# Fitting a nanobody to a diatom gamma carbonic anhydrase

How can one binder suit both a helix that mixes small nonpolar side chains with glutamates, and neighbouring loops rich in amides? That was the chemical problem at this site on gamma carbonic anhydrase from Bacillariophyta, the diatoms. Every structure here was computed, and every verdict on binding was a prediction from a modelled interface, not a measurement.

The target: MVRKVGQSLDGLGSSMEVCKYKDRLVPSTRFVAVDGVTPTVDPLTAFVAPSASVIGDVTLGKNSSVWYGATVRGDVHKVSIGENTCVGDRAVIHVAKIQGDFPSVIGDNVTIGPGAIVHAATLKNSVVVGANAQVLDGSVVEQNSIIAAGAVVTPGTTVGEGQYWSGSPAKMVRKVSAEELASSAENTVETLELARMHHFETSKDHEQIQKDEEAYEDAMTRDPEYWQPDPNAKEEGDVLGQGSPGLIFDTVLTNPEEGLKLKQQRKAA

The starting nanobody: DVQLQESGGGLVQAGGSLRLSCAASGSDLSRLYVGWWRQAPGKEREFVARILIGGSTNLADSVKGRFTISIDSAENTLALQMNRLKPEDTAVYYCFATKRRLYWGQGTQVTVSS

Modelled complex:
Amino acid sequence: MVRKVGQSLDGLGSSMEVCKYKDRLVPSTRFVAVDGVTPTVDPLTAFVAPSASVIGDVTLGKNSSVWYGATVRGDVHKVSIGENTCVGDRAVIHVAKIQGDFPSVIGDNVTIGPGAIVHAATLKNSVVVGANAQVLDGSVVEQNSIIAAGAVVTPGTTVGEGQYWSGSPAKMVRKVSAEELASSAENTVETLELARMHHFETSKDHEQIQKDEEAYEDAMTRDPEYWQPDPNAKEEGDVLGQGSPGLIFDTVLTNPEEGLKLKQQRKAA
Amino acid sequence: DVQLQESGGGLVQAGGSLRLSCAASGSDLSRLYVGWWRQAPGKEREFVARILIGGSTNLADSVKGRFTISIDSAENTLALQMNRLKPEDTAVYYCFATKRRLYWGQGTQVTVSS
């Protein structure tokens, strides 16, 4: 009790100490306007990571998510992203100058794997783009198709409905199986649940992050089996040094109203 | 486990309509991923229609505008309404459901004559 009280922040007193750490807790600039055009994000979007970048004329649909380090850039043309679609970690969705003047259109229930690149392309509903795959300019990927991890769909290519494509350059290998379609549907649900959990955790206000940090530091002090803090965090009276850099939550997002909307959405579902 | 029984197949003339039904036992269809596949003689099984999370439907391009898929929650049945049937729709139609495991029905024959 005494140790927790000594590390706890009083409501009024802690508001002054919270300001002390504000420079290290600068909110991410995840939504960027270009020429006065701001991304349109459905209020029921599941998650947009603090480290993601959603830039310009982008529409992001209900229950969709944009994960850590991903970039969705609608600065030259519009990027449209449908419902229940996942843009994985470090994926890049961009629009270049497109002959024939269509924007990048990404449909519903699409999974874009980690590190994938979707450049000036159309992805129909229920498409899966594997990790580190590339779908290049003017390509159209028809519904229920799978682009294998690492595959390169060259410019102007049409991937037919329900086809599995692999390789660099990507070629049709076979039809997508019933098992694969079922698995991707299950993955979409699991990703939505996970996205809501990440949204909740990354939306915590500064006071809650301080409480979580203090609870961790207390546990580490009492149980030497836990991971030890980084030694470089211990001098000059910096209290956060005891909690290790890996335990300092990124407080760049402090929007409890957004979190409440998502919780209400989950209850209604 | 989940058991699926299909019904409603038969012989119909081109341009006609048919309604397939799939009765489920062992689980509530509204909590499963459910749909229809078909297999024509000498061909691989192909996707027809499914119901996605959130209730939206996904139909193969070859049947869009002609087929409709729905769940009757009161009877715990999955239906496929097939309109403007063509001879190329002739196949054995399979109901499927999945949650962790994939479950198939026995299949029902649909034959569309000219």

Numbering ran sequentially along each chain, not by an antibody scheme. Every mutation was in the nanobody, and each variant was compared with the current lead, initially the starting design.

## The helix and the amide-rich loops

We began with aspartate 28 to serine and threonine 98 to valine. Asp28, in the binding loop CDR1, had no lasting target contact, while Thr98 in CDR3 rested against the target's helical Ala182. Predicted binding was far weaker, and no reliable pose emerged. Valine replaced a hydroxyl with a methyl, so that hydroxyl may have mattered, although either mutation could have been responsible.

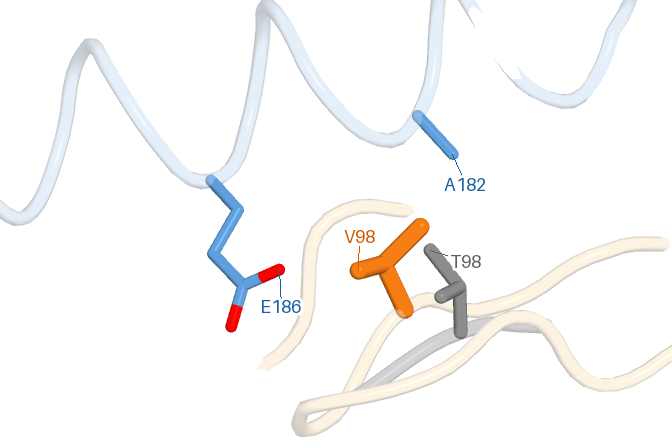
Threonine 98 to valine, with the old side chain gray, the new one orange, and target Ala182 and Glu186 blue. Each close-up shows one of several predicted models, with close polar atoms joined by dashes; some don't hold up in repeat predictions, and the text doesn't count them.

Next, threonine 98 to valine came with asparagine 58 to arginine, removing a CDR2 amide that hydrogen-bonded to the target's Gln143 and Asn144. The calculation strongly disfavored this pair. The binder again lacked a convincing placement, which cast suspicion on the shared valine without clearing the arginine.

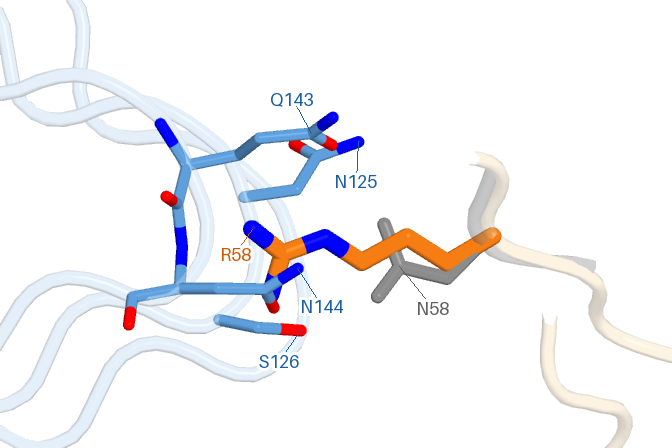
Asparagine 58 to arginine, overlaid on the earlier pose, beside target Asn125, Ser126, Gln143 and Asn144.

Leucine 52 to asparagine and lysine 99 to histidine altered two marginal contacts: Leu52 in CDR2 grazed the target's Asn109 and Ser126, and Lys99 in CDR3 brushed its Glu186. The variant was predicted to impair binding severely. Its pose was uncertain, and such faint original contacts did not explain so large a loss.

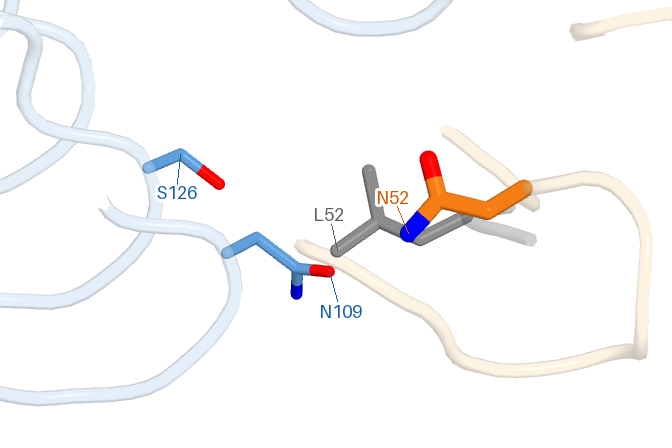
Leucine 52 to asparagine, overlaid on the earlier pose, near target Asn109 and Ser126.

Then came asparagine 58 to isoleucine with lysine 99 to asparagine, giving up the hydrogen bonds to target Gln143 and Asn144 and a positive charge near target Glu186. Predicted binding was stronger, and this became the current lead.

Ile58 lay against the target's Asn125, Gln143 and Asn144, while Asn99 stayed peripheral. The binder's Leu52 settled against target Asn109 and Asn125, and its Ile53 backbone gained a hydrogen bond to target Asn84. In the framework, Phe47 left target Leu181, and Asp61 lost both a hydrogen bond to target Gln143 and a close approach to the like-charged target Glu142. Even polar side chains offer surfaces for packing, so a better seating of CDR2 was a plausible reason, though neither mutation was tested alone.

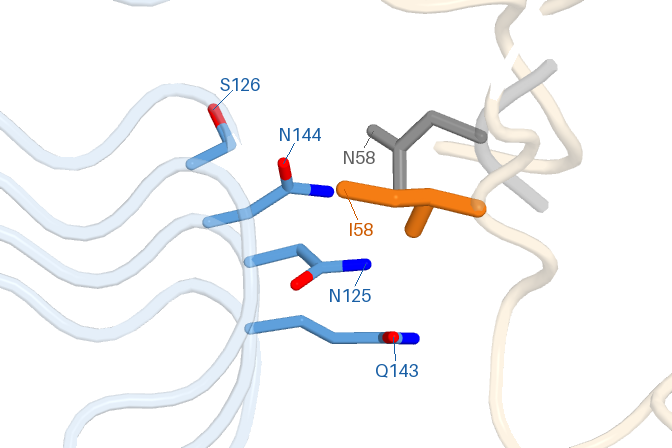
Asparagine 58 to isoleucine among target Asn125, Ser126, Gln143 and Asn144.

## CDR3 and the helix's glutamates

On that new background came leucine 29 to isoleucine and arginine 100 to lysine. Leu29 in CDR1 had no regular partner on the target, and Arg100 in CDR3 only skimmed its Glu186 and Glu190. The calculation favored the variant, and both mutations were carried forward. Ile29 still made no lasting contact and Lys100 only just reached target Glu186, so the contacts left the gain unexplained.

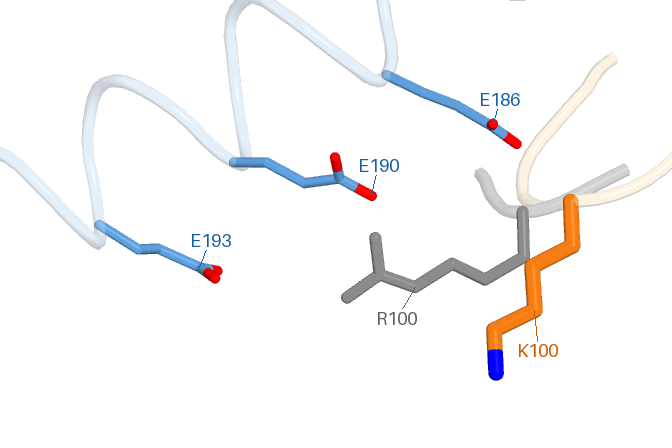
Arginine 100 to lysine near target Glu186, Glu190 and Glu193.

Leucine 59 to asparagine was paired with leucine 102 to threonine. Leu59 in CDR2 hydrogen-bonded through its backbone to target Gln143, and Leu102 in CDR3 covered target Ala178 and Glu179. These mutations were expected to reduce affinity sharply. Asn59 kept the backbone bond, but Thr102 merely grazed target Ala182, and the binder's Ser56 lost a hydrogen bond that the current lead made to target Asp108. Shrinking the nonpolar cover over the helix probably contributed.

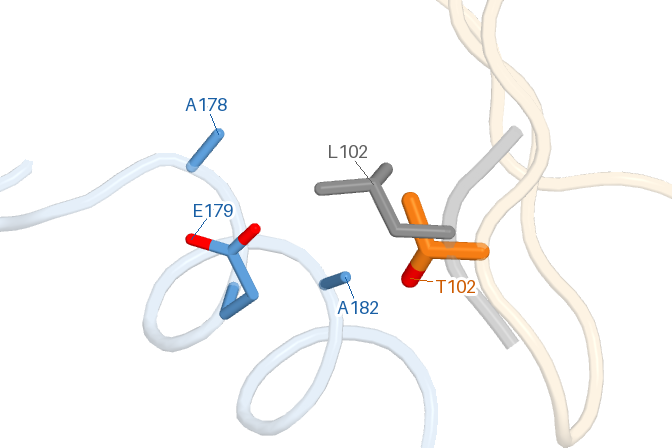
Leucine 102 to threonine beside target Ala178, Glu179 and Ala182.

What about isoleucine 53 to leucine, with asparagine 99 back to lysine? Ile53 in CDR2 touched the target's Ala185, Thr188 and Val189 and made backbone hydrogen bonds to its Asn84 and Asn109; Asn99 hardly met its Glu186. Predicted binding was essentially unchanged, and the current lead stayed. Leu53 kept both bonds and leaned on target Asn84 and Val189, while Lys99 remained marginal. Apparently either nonpolar isomer could serve at position 53.

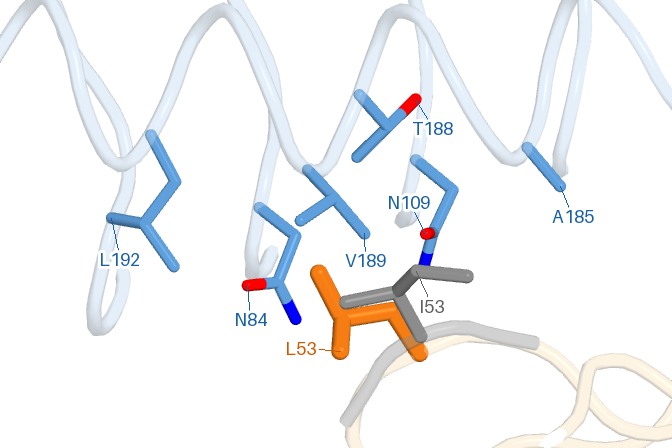
Isoleucine 53 to leucine among target Asn84, Asn109, Ala185, Thr188 and Val189.

Another variant combined threonine 57 to isoleucine with lysine 100 back to arginine. Thr57 in CDR2 had no persistent contact, and Lys100 lightly touched target Glu186. The calculation showed no clear preference, so neither mutation was kept. Both positions stayed peripheral, although the binder's Trp37 and Leu52 gained contact with target Leu181 and Ser126, respectively. Either positive side chain seemed acceptable beside the acidic helix.

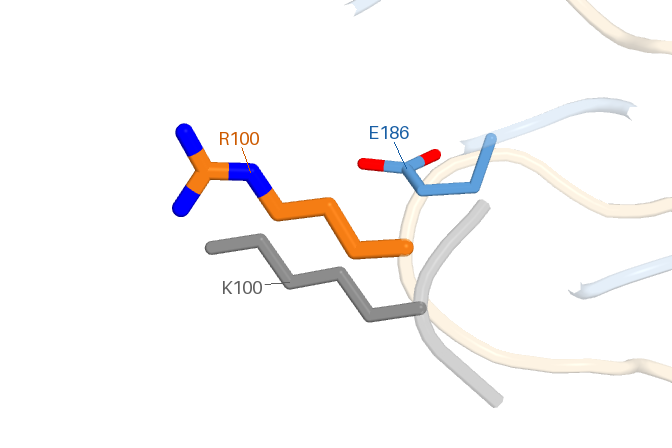
Lysine 100 to arginine beside target Glu186.

Serine 56 to alanine and lysine 100 to glutamate followed. Ser56 in CDR2 supplied the hydrogen bond to target Asp108, and Lys100 sat near target Glu186. Predicted affinity fell steeply, with no dependable pose. Deleting the hydroxyl, bringing a negative charge toward the glutamates, or both could have accounted for it.

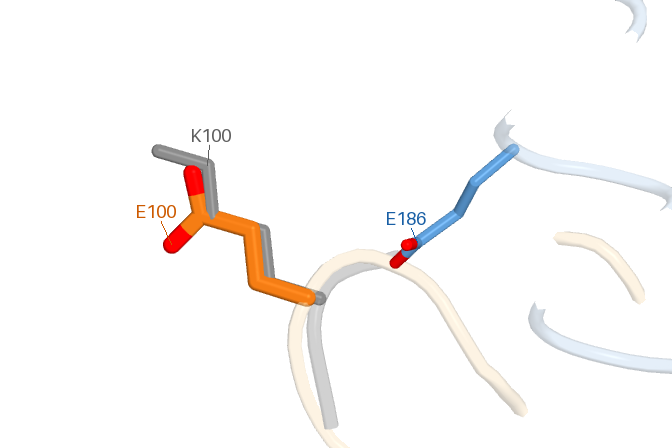
Lysine 100 to glutamate, overlaid on the earlier pose, beside target Glu186.

Glycine 54 to arginine and threonine 98 to tyrosine enlarged two small residues. Gly54 in CDR2 had brushed target Asn84, and Thr98 had rested on target Ala182. The pair was heavily disfavored by the calculation. With no trustworthy complex to inspect, crowding at either position remained only a reasonable guess.

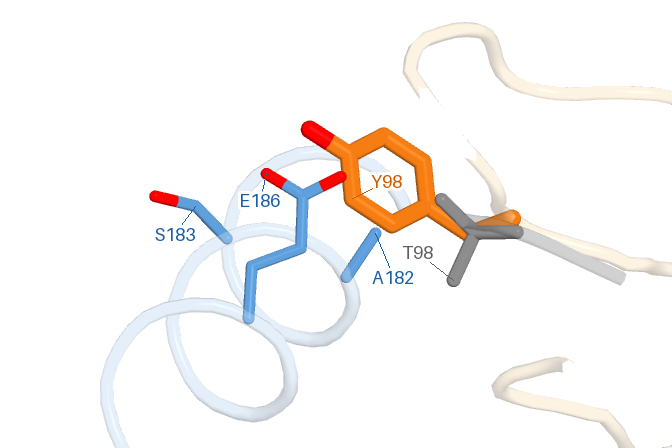
Threonine 98 to tyrosine, overlaid on the earlier pose, near target Ala182, Ser183 and Glu186.

## CDR2 and the target's loops

Serine 56 to histidine and leucine 59 to proline changed the residues that hydrogen-bonded to target Asp108 and Gln143, respectively. Binding was predicted to be much weaker, and the binder's placement was unresolved. Histidine may have been too large for serine's role, while proline, which has no backbone NH and restricts the chain, may have disturbed the other bond.

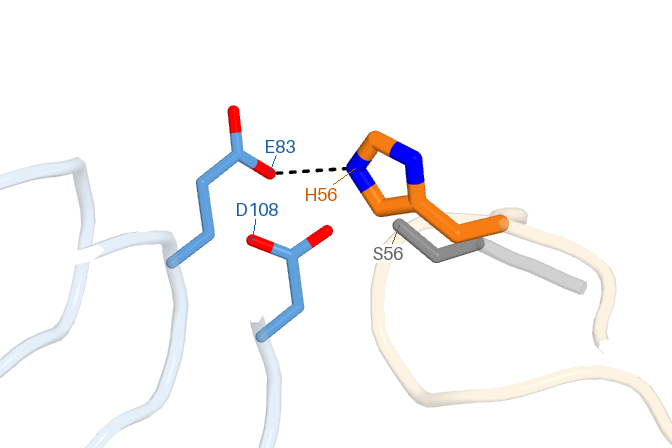
Serine 56 to histidine near target Glu83 and Asp108.

We then saw isoleucine 53 to asparagine with leucine 102 to lysine. Both original side chains lay on the target helix, Ile53 around its Val189 and Leu102 over its Ala178 and Glu179. The variant was expected to reduce affinity greatly, and it yielded no credible pose. Both sites probably preferred nonpolar cover, even with a glutamate nearby for lysine to pair with.

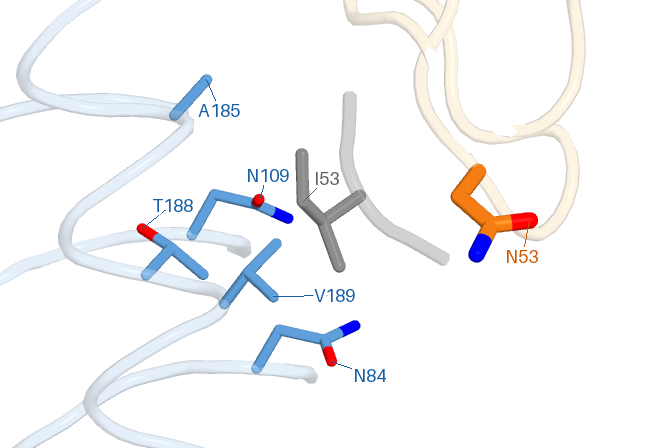
Isoleucine 53 to asparagine, overlaid on the earlier pose, among target Asn84, Asn109, Ala185, Thr188 and Val189.

Leucine 52 to asparagine returned, now with isoleucine 58 to threonine. In the current lead, Leu52 pressed against target Asn109, and Ile58 against target Asn125, Gln143 and Asn144. The calculation strongly disfavored the variant and could not place it with confidence. Offering polar groups to polar loops apparently did not repay the loss of hydrocarbon surface.

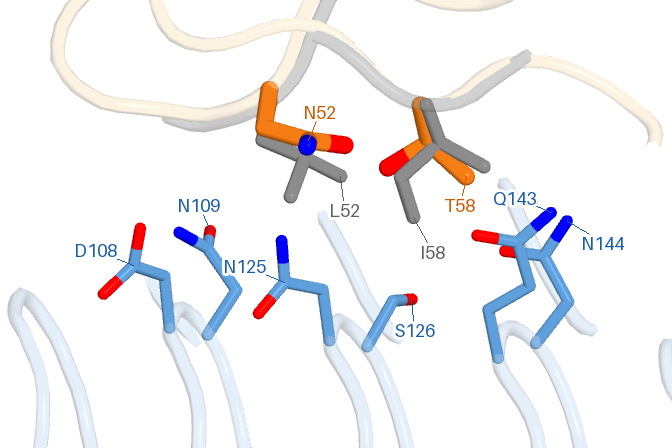
Isoleucine 58 to threonine and leucine 52 to asparagine, overlaid on the earlier pose, near target Asn109, Asn125, Ser126, Gln143 and Asn144.

Serine 56 to lysine came with arginine 101 to valine. Ser56 had bonded to target Asp108, whereas Arg101 in CDR3 had no consistent partner. Predicted binding was weaker. Lys56 did lie against that aspartate and formed a salt bridge, while Val101 stayed uninvolved. The bridge may not have repaid the cost of ordering and desolvating a long side chain, or Arg101 may have mattered indirectly.

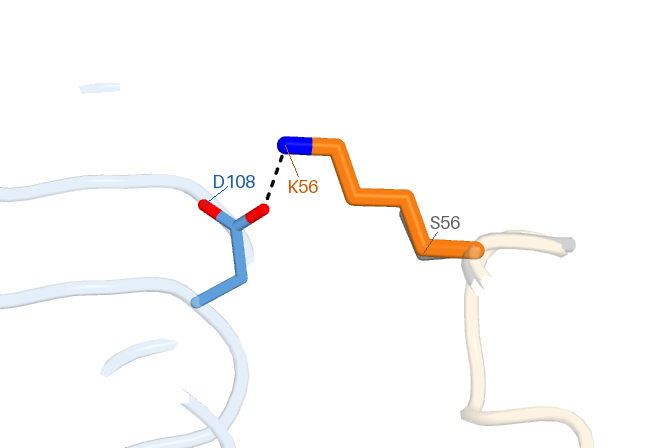
Serine 56 to lysine beside target Asp108, with the old binder overlaid on the new pose.

Leucine 52 to valine and isoleucine 58 to valine each removed one carbon, from side chains touching target Asn109 and the amide cluster around target Gln143, respectively. They were predicted to impair binding severely, leaving no reliable pose. Nonpolar character alone therefore seemed insufficient: reach or shape probably mattered at one or both positions.

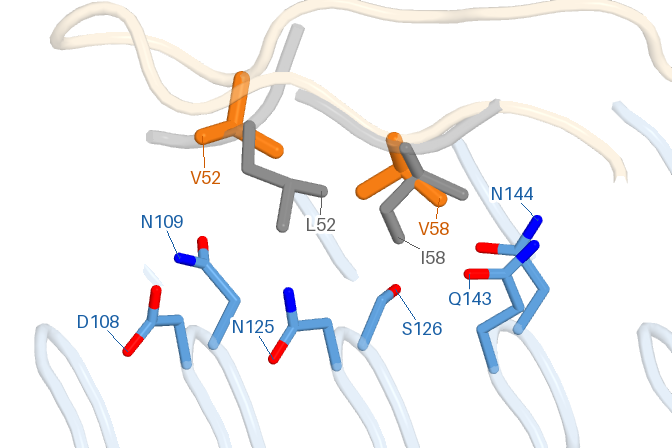
Isoleucine 58 to valine and leucine 52 to valine, overlaid on the earlier pose, near target Asn109, Asn125, Ser126, Gln143 and Asn144.

## The helix's alanine face

Tyrosine 33 to asparagine was combined with threonine 98 to serine. Tyr33 in CDR1 lay across target Ala185 and Val189, and Thr98 against target Ala182. The variant was predicted to improve binding and became the current lead. Asn33 still met target Ala185, Ser98 only grazed target Ala182, and the binder's Leu52 gained contact with target Ser126. Smaller residues facing the helix may have let CDR2 settle better, with serine preserving the hydroxyl, but the two contributions could not be separated.

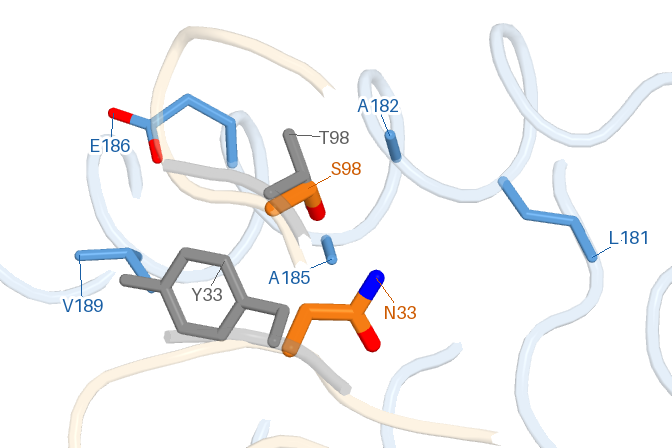
Tyrosine 33 to asparagine and threonine 98 to serine beside target Leu181, Ala182, Ala185, Glu186 and Val189.

## The whole interface

That variant was the best overall, with far stronger predicted binding than the start and a confidently modelled interface. It carried the new residues Ile29, Asn33, Ile58, Ser98, Asn99 and Lys100.

Its sequence: DVQLQESGGGLVQAGGSLRLSCAASGSDISRLNVGWWRQAPGKEREFVARILIGGSTILADSVKGRFTISIDSAENTLALQMNRLKPEDTAVYYCFASNKRLYWGQGTQVTVSS

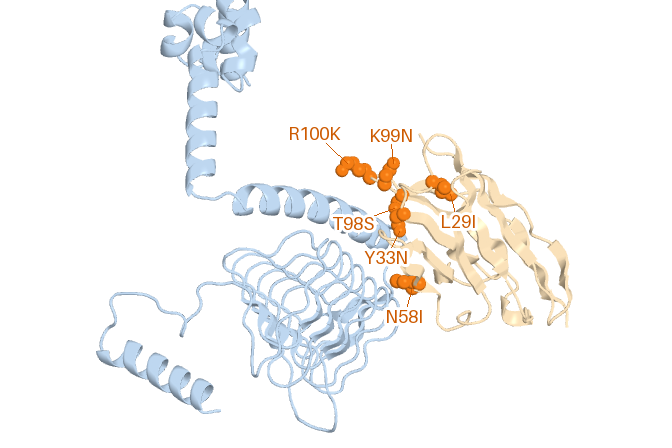
The final complex, with the target pale blue, the binder pale orange and side chains that differ from the start as orange spheres.

So what did this target want? At its loops, the predictions favored substantial aliphatic side chains, the binder's Leu52 and Ile58, amid hydrogen bonds from Ser56, the backbones at 53 and 59, and the never-mutated Arg50, which reached target Ser126 and Asn144.

Along the helix, they favored a binder with isoleucine or leucine at 53, leucine at 102, and the compact pair Asn33 and Ser98, supported by the untested framework residues Trp37 and Trp104. A positive residue suited position 100, where lysine ultimately formed salt bridges with target Glu186 and Glu190.

The calculation disfavored variants that shortened both 52 and 58, made the aliphatic contacts polar, replaced Ser56, or placed proline at 59, valine or tyrosine at 98, or glutamate at 100. Because the mutations always came in pairs, each of these single-position preferences remained an inference.